Designing a nanobody against a bacterial HIT family protein

An isoleucine on a strand of this bacterial HIT family protein offers a binder both a greasy side chain and a backbone available for hydrogen bonding. Around it lie more isoleucines, glutamates and lysines.

Target: MNCIFCNIDEKRIIAENDGAFAFYDGFPVSQGHILVIPKKHFSNYFEADQQTKDELWKLIDECKEIVDKKLNPDGYNIGINCGEAAGQTVMHLHIHLIPRYKGDIENPRGGVRGVIPDKRIY

Starting nanobody: QVQLVESGGSLVQPGGSLRLSCAASGRTSSIKAMGWFRQAPGKEREFVAAILLRFGTTNYADSAKGRFTLSRDNTKNTVYLQMNSLKPDDTAVYYCAASKWLIGVDEEIMYHYWGQGTQVTVSS

Folding the sequences together gives this model.
Amino acid sequence: MNCIFCNIDEKRIIAENDGAFAFYDGFPVSQGHILVIPKKHFSNYFEADQQTKDELWKLIDECKEIVDKKLNPDGYNIGINCGEAAGQTVMHLHIHLIPRYKGDIENPRGGVRGVIPDKRIY
Amino acid sequence: QVQLVESGGSLVQPGGSLRLSCAASGRTSSIKAMGWFRQAPGKEREFVAAILLRFGTTNYADSAKGRFTLSRDNTKNTVYLQMNSLKPDDTAVYYCAASKWLIGVDEEIMYHYWGQGTQVTVSS
Repeated sequence: MNCIFCNIDEKRIIAENDGAFAFYDGFPVSQGHILVIPKKHFSNYFEADQQTKDELWKLIDECKEIVDKKLNPDGYNIGINCGEAAGQTVMHLHIHLIPRYKGDIENPRGGVRGVIPDKRIY
Repeated sequence: QVQLVESGGSLVQPGGSLRLSCAASGRTSSIKAMGWFRQAPGKEREFVAAILLRFGTTNYADSAKGRFTLSRDNTKNTVYLQMNSLKPDDTAVYYCAASKWLIGVDEEIMYHYWGQGTQVTVSS
């Protein structure tokens, strides 16, 4: 057994559809940080079939609605690490939905550009 | 759309029992949880019990534990609330609710569909 996302404890699942599960990240970067994953095991978002992509993004939308109701964040970042060079460490595709709150960092300018920290602000 | 119809509300004496039922119809495949809330006169609506339909997991408010039992009919989208050892403080309108989500089943804001309510009155 070497894929921690292939046998998710059902108690952790906060939402699901035919092709995807959603659960809170075990190492959250913000309150309400969610992972959305396909039920099928594969690592590369760019190899996913269209039906799986549709199910993943539909569930992202549902998760945003959940987080809006529970936490009322001020914004979101959405991201996928594809490949070790981009920092992927679990080789089962997972989409990060990261709620953001005014003041959670001093200067949030640049957003996802922060994957290269010295290039975030422009 | 999902419609929820409650039944079973009645006048009972303290110590008595009632069984409430709630039938869901319409797009019931989207429902992941069903629950019961209640509202006494002059009070906010409060959680009583809920069940996750796929998993069968039940959750109870502290005021309901040991006295109320939530169950479901596997062949229908119907849930039942068996209420035993009823007290005057249990007097309220009981609402059935259904959610498309699996989390926050004890929070009213997480529910998408609501029934009209059924009156339970416990008095001597």

Nothing here is measured in a lab: the structures are modelled, and each effect is judged from the predicted interface. Residues are numbered sequentially along each chain, not by an antibody scheme. Every variant is made from the best design so far, called the reference, and compared with it.

1. The binder's Trp101, in CDR3, rests against the target's Glu65, Ile66 and Lys69. Does the Trp101 to Tyr variant bind more tightly than the reference? No; predicted binding is weaker. The model cannot place this variant reliably, but a single ring may cover too little of the helix.

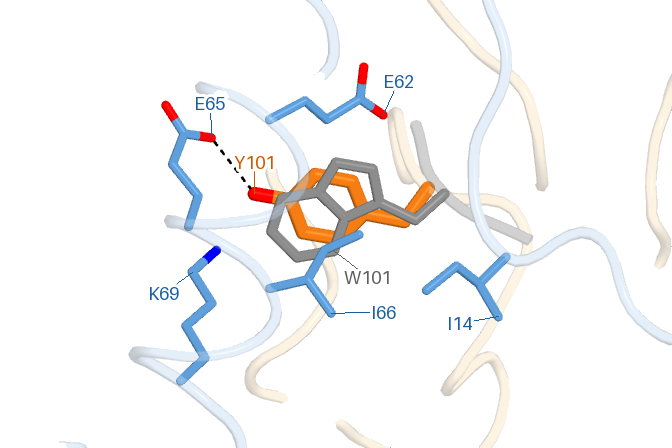
Trp101 to Tyr near the target's Glu65, Ile66 and Lys69, with the old side chain gray, the new one orange and target residues blue. Only one of the repeated predictions is pictured each time, with dashes for its possible hydrogen bonds; the description keeps to bonds found in a majority of the models.

2. With Trp101 still on that helical patch, is the Trp101 to Val variant a stronger or weaker binder? Much weaker, by prediction. No dependable binding mode emerges; valine is hydrophobic, but probably too short to span the same surface.

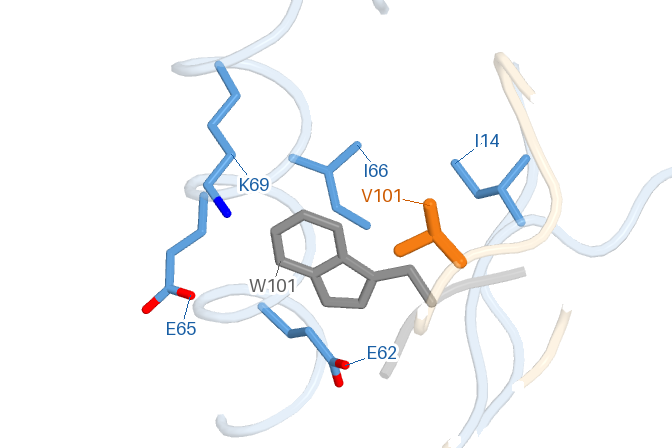
Trp101 to Val near the target's Glu65, Ile66 and Lys69.

3. In CDR2, the binder's Arg54 lies against the target's Glu16 and forms a salt bridge with it, although the like-charged Lys39 is close. How should Arg54 to Tyr rank? Below the reference in predicted binding. Its placement is uncertain, but losing the charge pair plausibly costs more than escaping Lys39 saves.

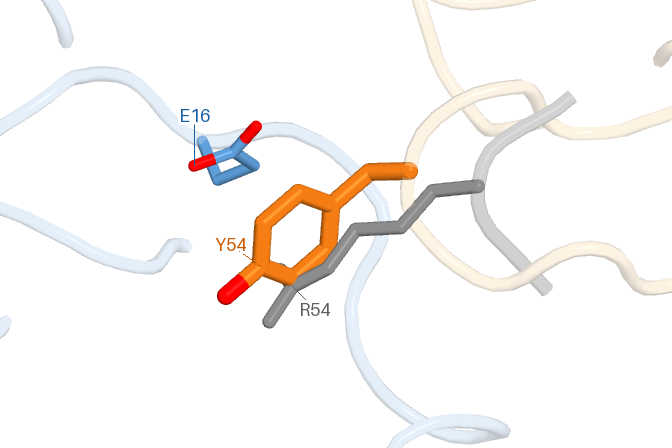
Arg54 to Tyr near the target's Glu16.

4. The binder's Ile103, in CDR3, touches the target's Ile14 and Tyr24. How would Ile103 to Val change the interaction? It is predicted to strengthen it. Valine keeps Ile14 and exchanges Tyr24 for Ile66, suggesting that the shorter branched side chain settles better between strand and helix. Val103 is carried forward.

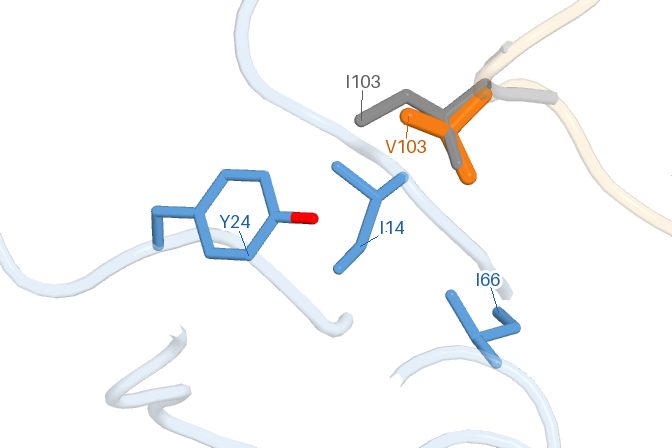
Ile103 to Val among the target's Ile14, Tyr24 and Ile66.

5. In the new reference, the binder's Trp101 also hydrogen bonds to the target's Glu62 while touching Glu65, Ile66 and Lys69. Is Trp101 to Tyr now better, worse or a tie? Far worse, as computed. The complex is too uncertain to read, though tyrosine may be unable to reproduce the indole's combination of coverage and hydrogen bonding.

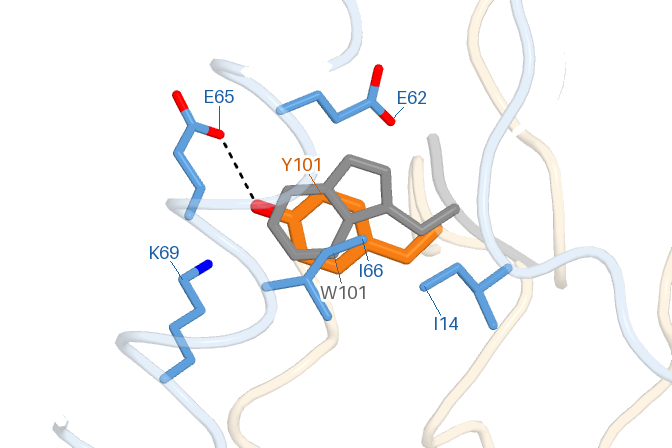
Trp101 to Tyr near the target's Glu62, Glu65, Ile66 and Lys69.

6. Further along CDR3, the binder's Met110 contacts the target's Ile66 and Lys70. Does the Met110 to Leu variant bind more tightly? Yes, the prediction is for tighter binding. Leucine lies against Lys69 and Lys70, whose long carbon stems may suit a compact, less flexible hydrophobic partner. Leu110 joins Val103 in the reference.

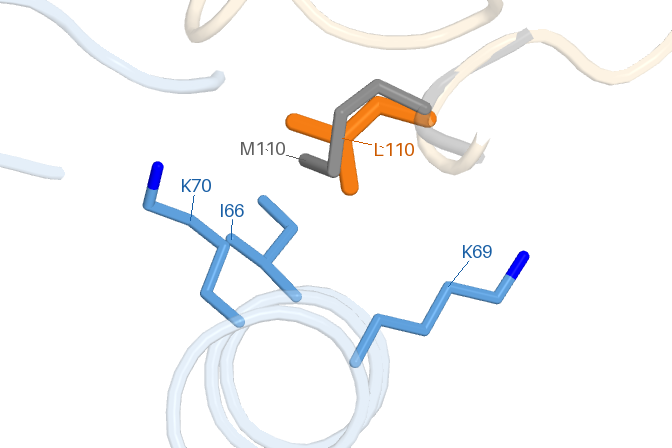
Met110 to Leu beside the target's Ile66, Lys69 and Lys70.

7. The binder's Arg54 still pairs with the target's Glu16, near Lys39. Is the Arg54 to Leu variant stronger or weaker? Its predicted binding is far weaker. Leucine touches Glu16 but cannot pair with its charge. The binder's Lys32 picks up a salt bridge to Glu16, apparently a poor substitute for arginine's.

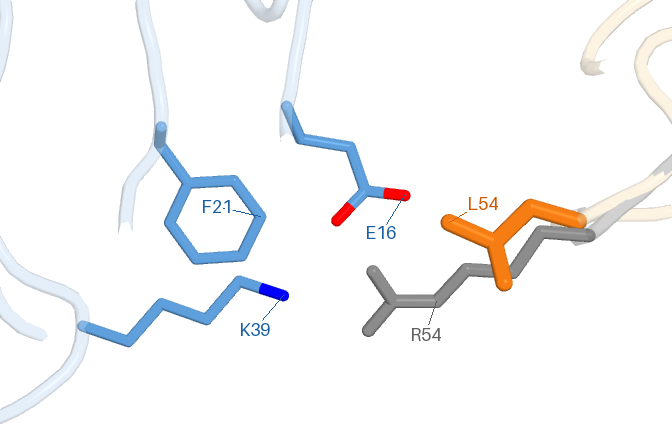
Arg54 to Leu near the target's Glu16, Phe21 and Lys39.

8. Where should Arg54 to Ser rank, with a small polar side chain replacing the binder's partner for the target's Glu16? Far below the reference, according to the model. No trustworthy arrangement is found; serine presumably lacks both the reach and the charge.

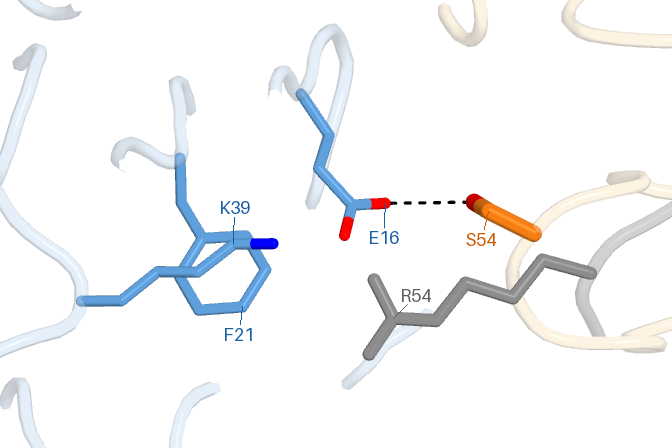
Arg54 to Ser near the target's Glu16, Phe21 and Lys39.

9. The binder's Ile109, in CDR3, now only grazes the target's Lys69. How would Ile109 to Thr change the interaction? It is expected to weaken it. Thr109 makes a hydrogen bond to Lys69 involving the backbone, so the contacts do not explain the loss.

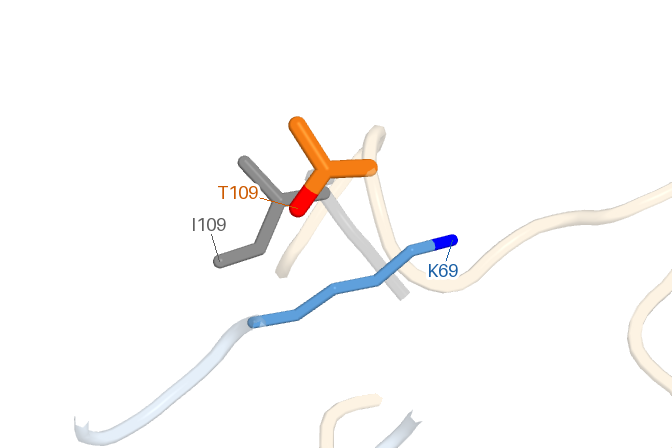
Ile109 to Thr beside the target's Lys69.

10. The binder's Val103 touches the target's Ile14 and Ile66, and its backbone now hydrogen bonds to that of Ile14. Is Val103 to Met better, worse or a tie? Far worse in the prediction. The variant has no reliable docked position. Since valine also outperforms isoleucine, the space here may be too tight for a longer side chain.

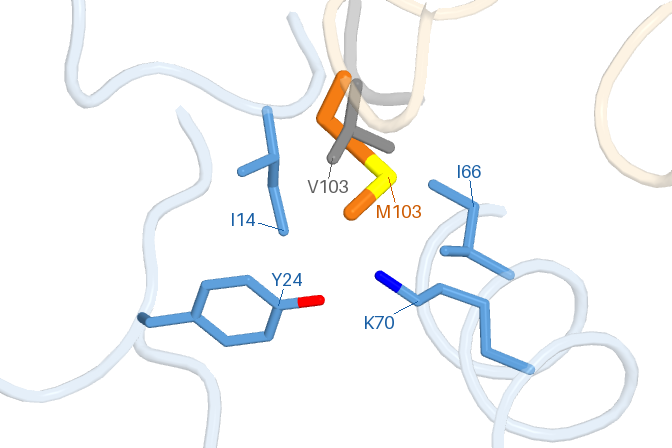
Val103 to Met among the target's Ile14, Tyr24, Ile66 and Lys70.

11. The binder's Trp101 hydrogen bonds to the target's Glu62 and covers Glu65, Ile66 and Lys69. Does the Trp101 to His variant bind more tightly? No; computed binding is much weaker, and the geometry is unresolved. Histidine has a ring nitrogen that can donate a hydrogen bond, but probably offers too little nonpolar surface.

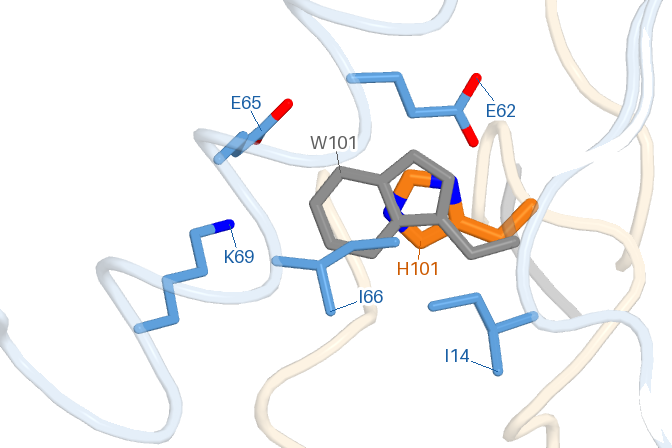
Trp101 to His near the target's Glu62, Glu65, Ile66 and Lys69.

12. Is Arg54 to His, at the binder's salt bridge with the target's Glu16, a stronger or weaker binder? Far weaker, the model predicts, without settling on how it sits. Histidine is shorter and mostly uncharged at neutral pH, so it likely fails to replace the charge pair.

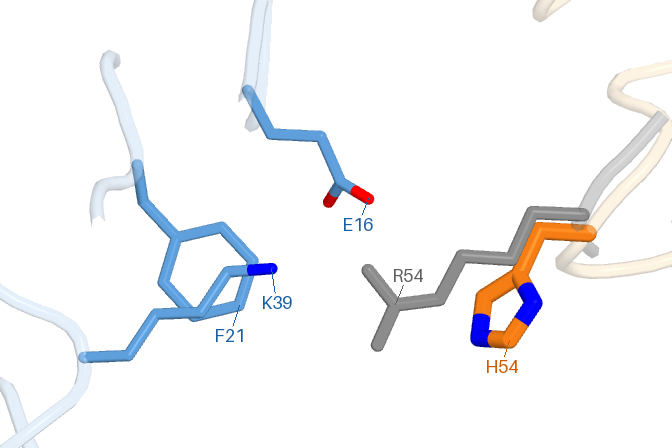
Arg54 to His near the target's Glu16, Phe21 and Lys39.

13. The binder's Leu102, in CDR3, runs along the target's Ile13, Ile14, Ala15 and Glu16, bonding backbone to backbone with Ile14. How should Leu102 to Tyr rank? Above the reference in predicted binding. Tyrosine keeps those contacts and adds a hydrogen bond to Glu16, which plausibly outweighs Trp101 losing touch with Lys69. Tyr102 is carried forward.

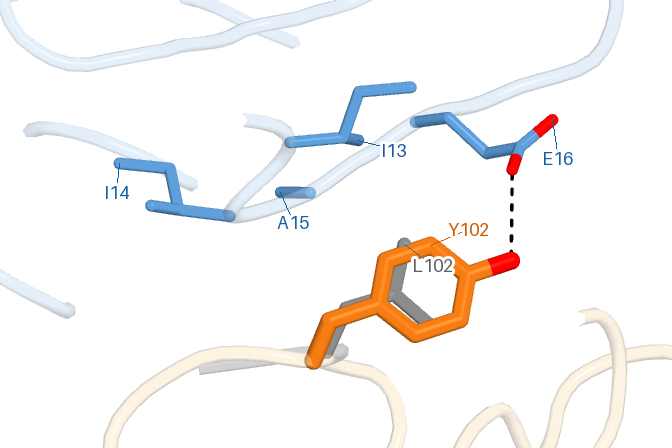
Leu102 to Tyr along the target's Ile13, Ile14, Ala15 and Glu16.

14. In CDR2, the binder's Phe55 leans on the target's Glu10. How would Phe55 to Trp change the interaction? It likely wouldn't: predicted binding is about the same. Tryptophan adds a hydrogen bond to Glu10 and contact with Ile13, yet these bring no clear gain, and Phe55 stays.

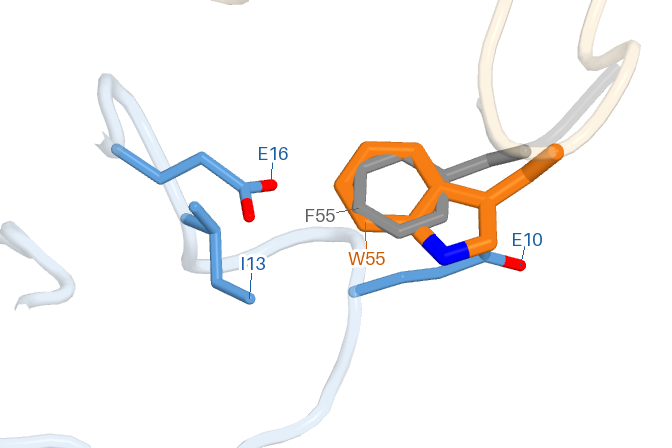
Phe55 to Trp near the target's Glu10, Ile13 and Glu16.

15. The binder's Leu110 sits against the target's Lys69 and Lys70. Is Leu110 to Pro better, worse or a tie? Far worse, by computation. The model offers no credible complex. Proline has little reach and restricts the backbone, so it may distort CDR3 as well as give up the lysine contacts.

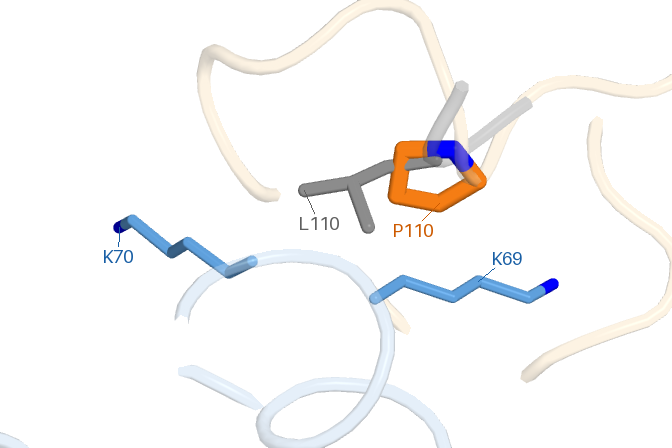
Leu110 to Pro near the target's Lys69 and Lys70.

16. The binder's Tyr102 covers the target's Ile13 through Glu16, hydrogen bonding to Glu16 and the Ile14 backbone. Does the Tyr102 to Ser variant bind more tightly? No; modelled binding is much weaker. Serine keeps only the contact and backbone bond with Ile14, and Val103 loses its own backbone bond there. The binder's Arg54 moves away from Lys39 and gains a salt bridge with Glu10, but this seemingly cannot make up for the uncovered strand.

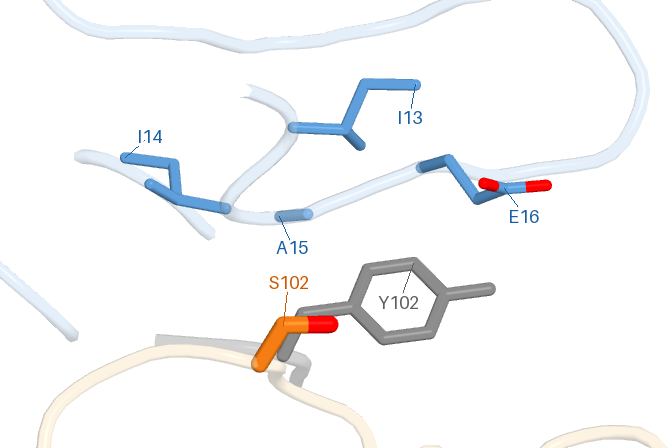
Tyr102 to Ser along the target's Ile13, Ile14, Ala15 and Glu16.

17. With Tyr102 beside it, the binder's Trp101 hydrogen bonds to the target's Glu62 and touches Glu65 and Ile66. Is Trp101 to Tyr stronger or weaker in this setting? Far weaker, as predicted by the model. Tyrosine touches all of these residues but hydrogen bonds to Glu65 instead. The binder's Ile109 and His112 gain hydrogen bonds to Lys69 and Glu65, respectively, while Val103 loses its backbone bond to Ile14. This suggests that the smaller ring shifts the loop out of its fit against the strand.

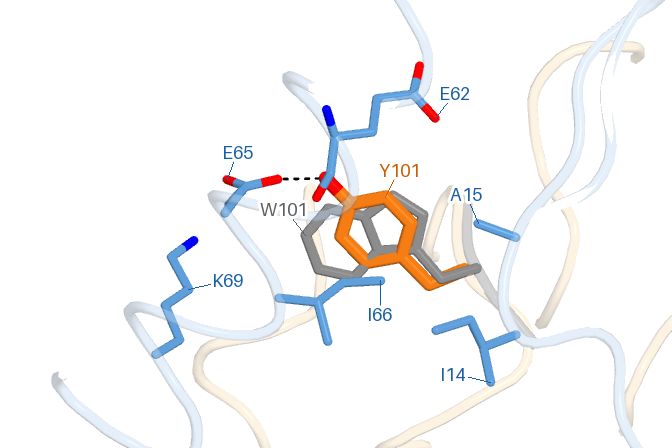
Trp101 to Tyr among the target's Ile14, Glu62, Glu65, Ile66 and Lys69.

The best design overall carries three mutations: Ile103 to Val, Met110 to Leu and Leu102 to Tyr. Its predicted binding is far better than that of the start, and its interface is modelled with confidence.

Final nanobody: QVQLVESGGSLVQPGGSLRLSCAASGRTSSIKAMGWFRQAPGKEREFVAAILLRFGTTNYADSAKGRFTLSRDNTKNTVYLQMNSLKPDDTAVYYCAASKWYVGVDEEILYHYWGQGTQVTVSS

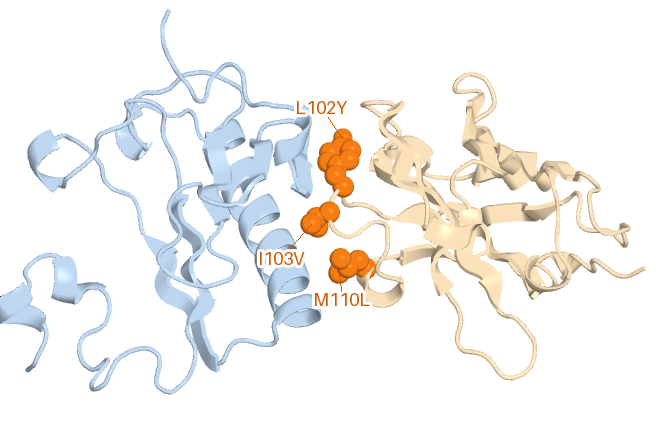
The final complex, with the target pale blue, the binder pale orange and the side chains that differ from the start as orange spheres.

For this target, the predictions favor a CDR3 that bridges strand and helix, with binder positions 102 and 103 hydrogen bonding to the backbone of the target's Ile14. They favor tryptophan at 101 for the target's Glu62, Glu65 and Ile66, tyrosine at 102 to cover Ile13 through Glu16, and a small branched valine at 103 between Ile14 and Ile66. Leucine at 110 suits the target's Lys69 and Lys70, and isoleucine is preferred to threonine at 109. The binder's Glu107 pairs with Lys70, though its contribution is untested.

In CDR2, the predictions favor arginine at 54 for the target's Glu16 despite the nearby Lys39, and accept either phenylalanine or tryptophan at 55. They argue against smaller side chains at 101, serine at 102, longer side chains at 103, proline at 110 and loss of the positive charge at 54. An added hydrogen bond does not by itself improve predicted binding; the designs that do best keep the close fit along strand and helix.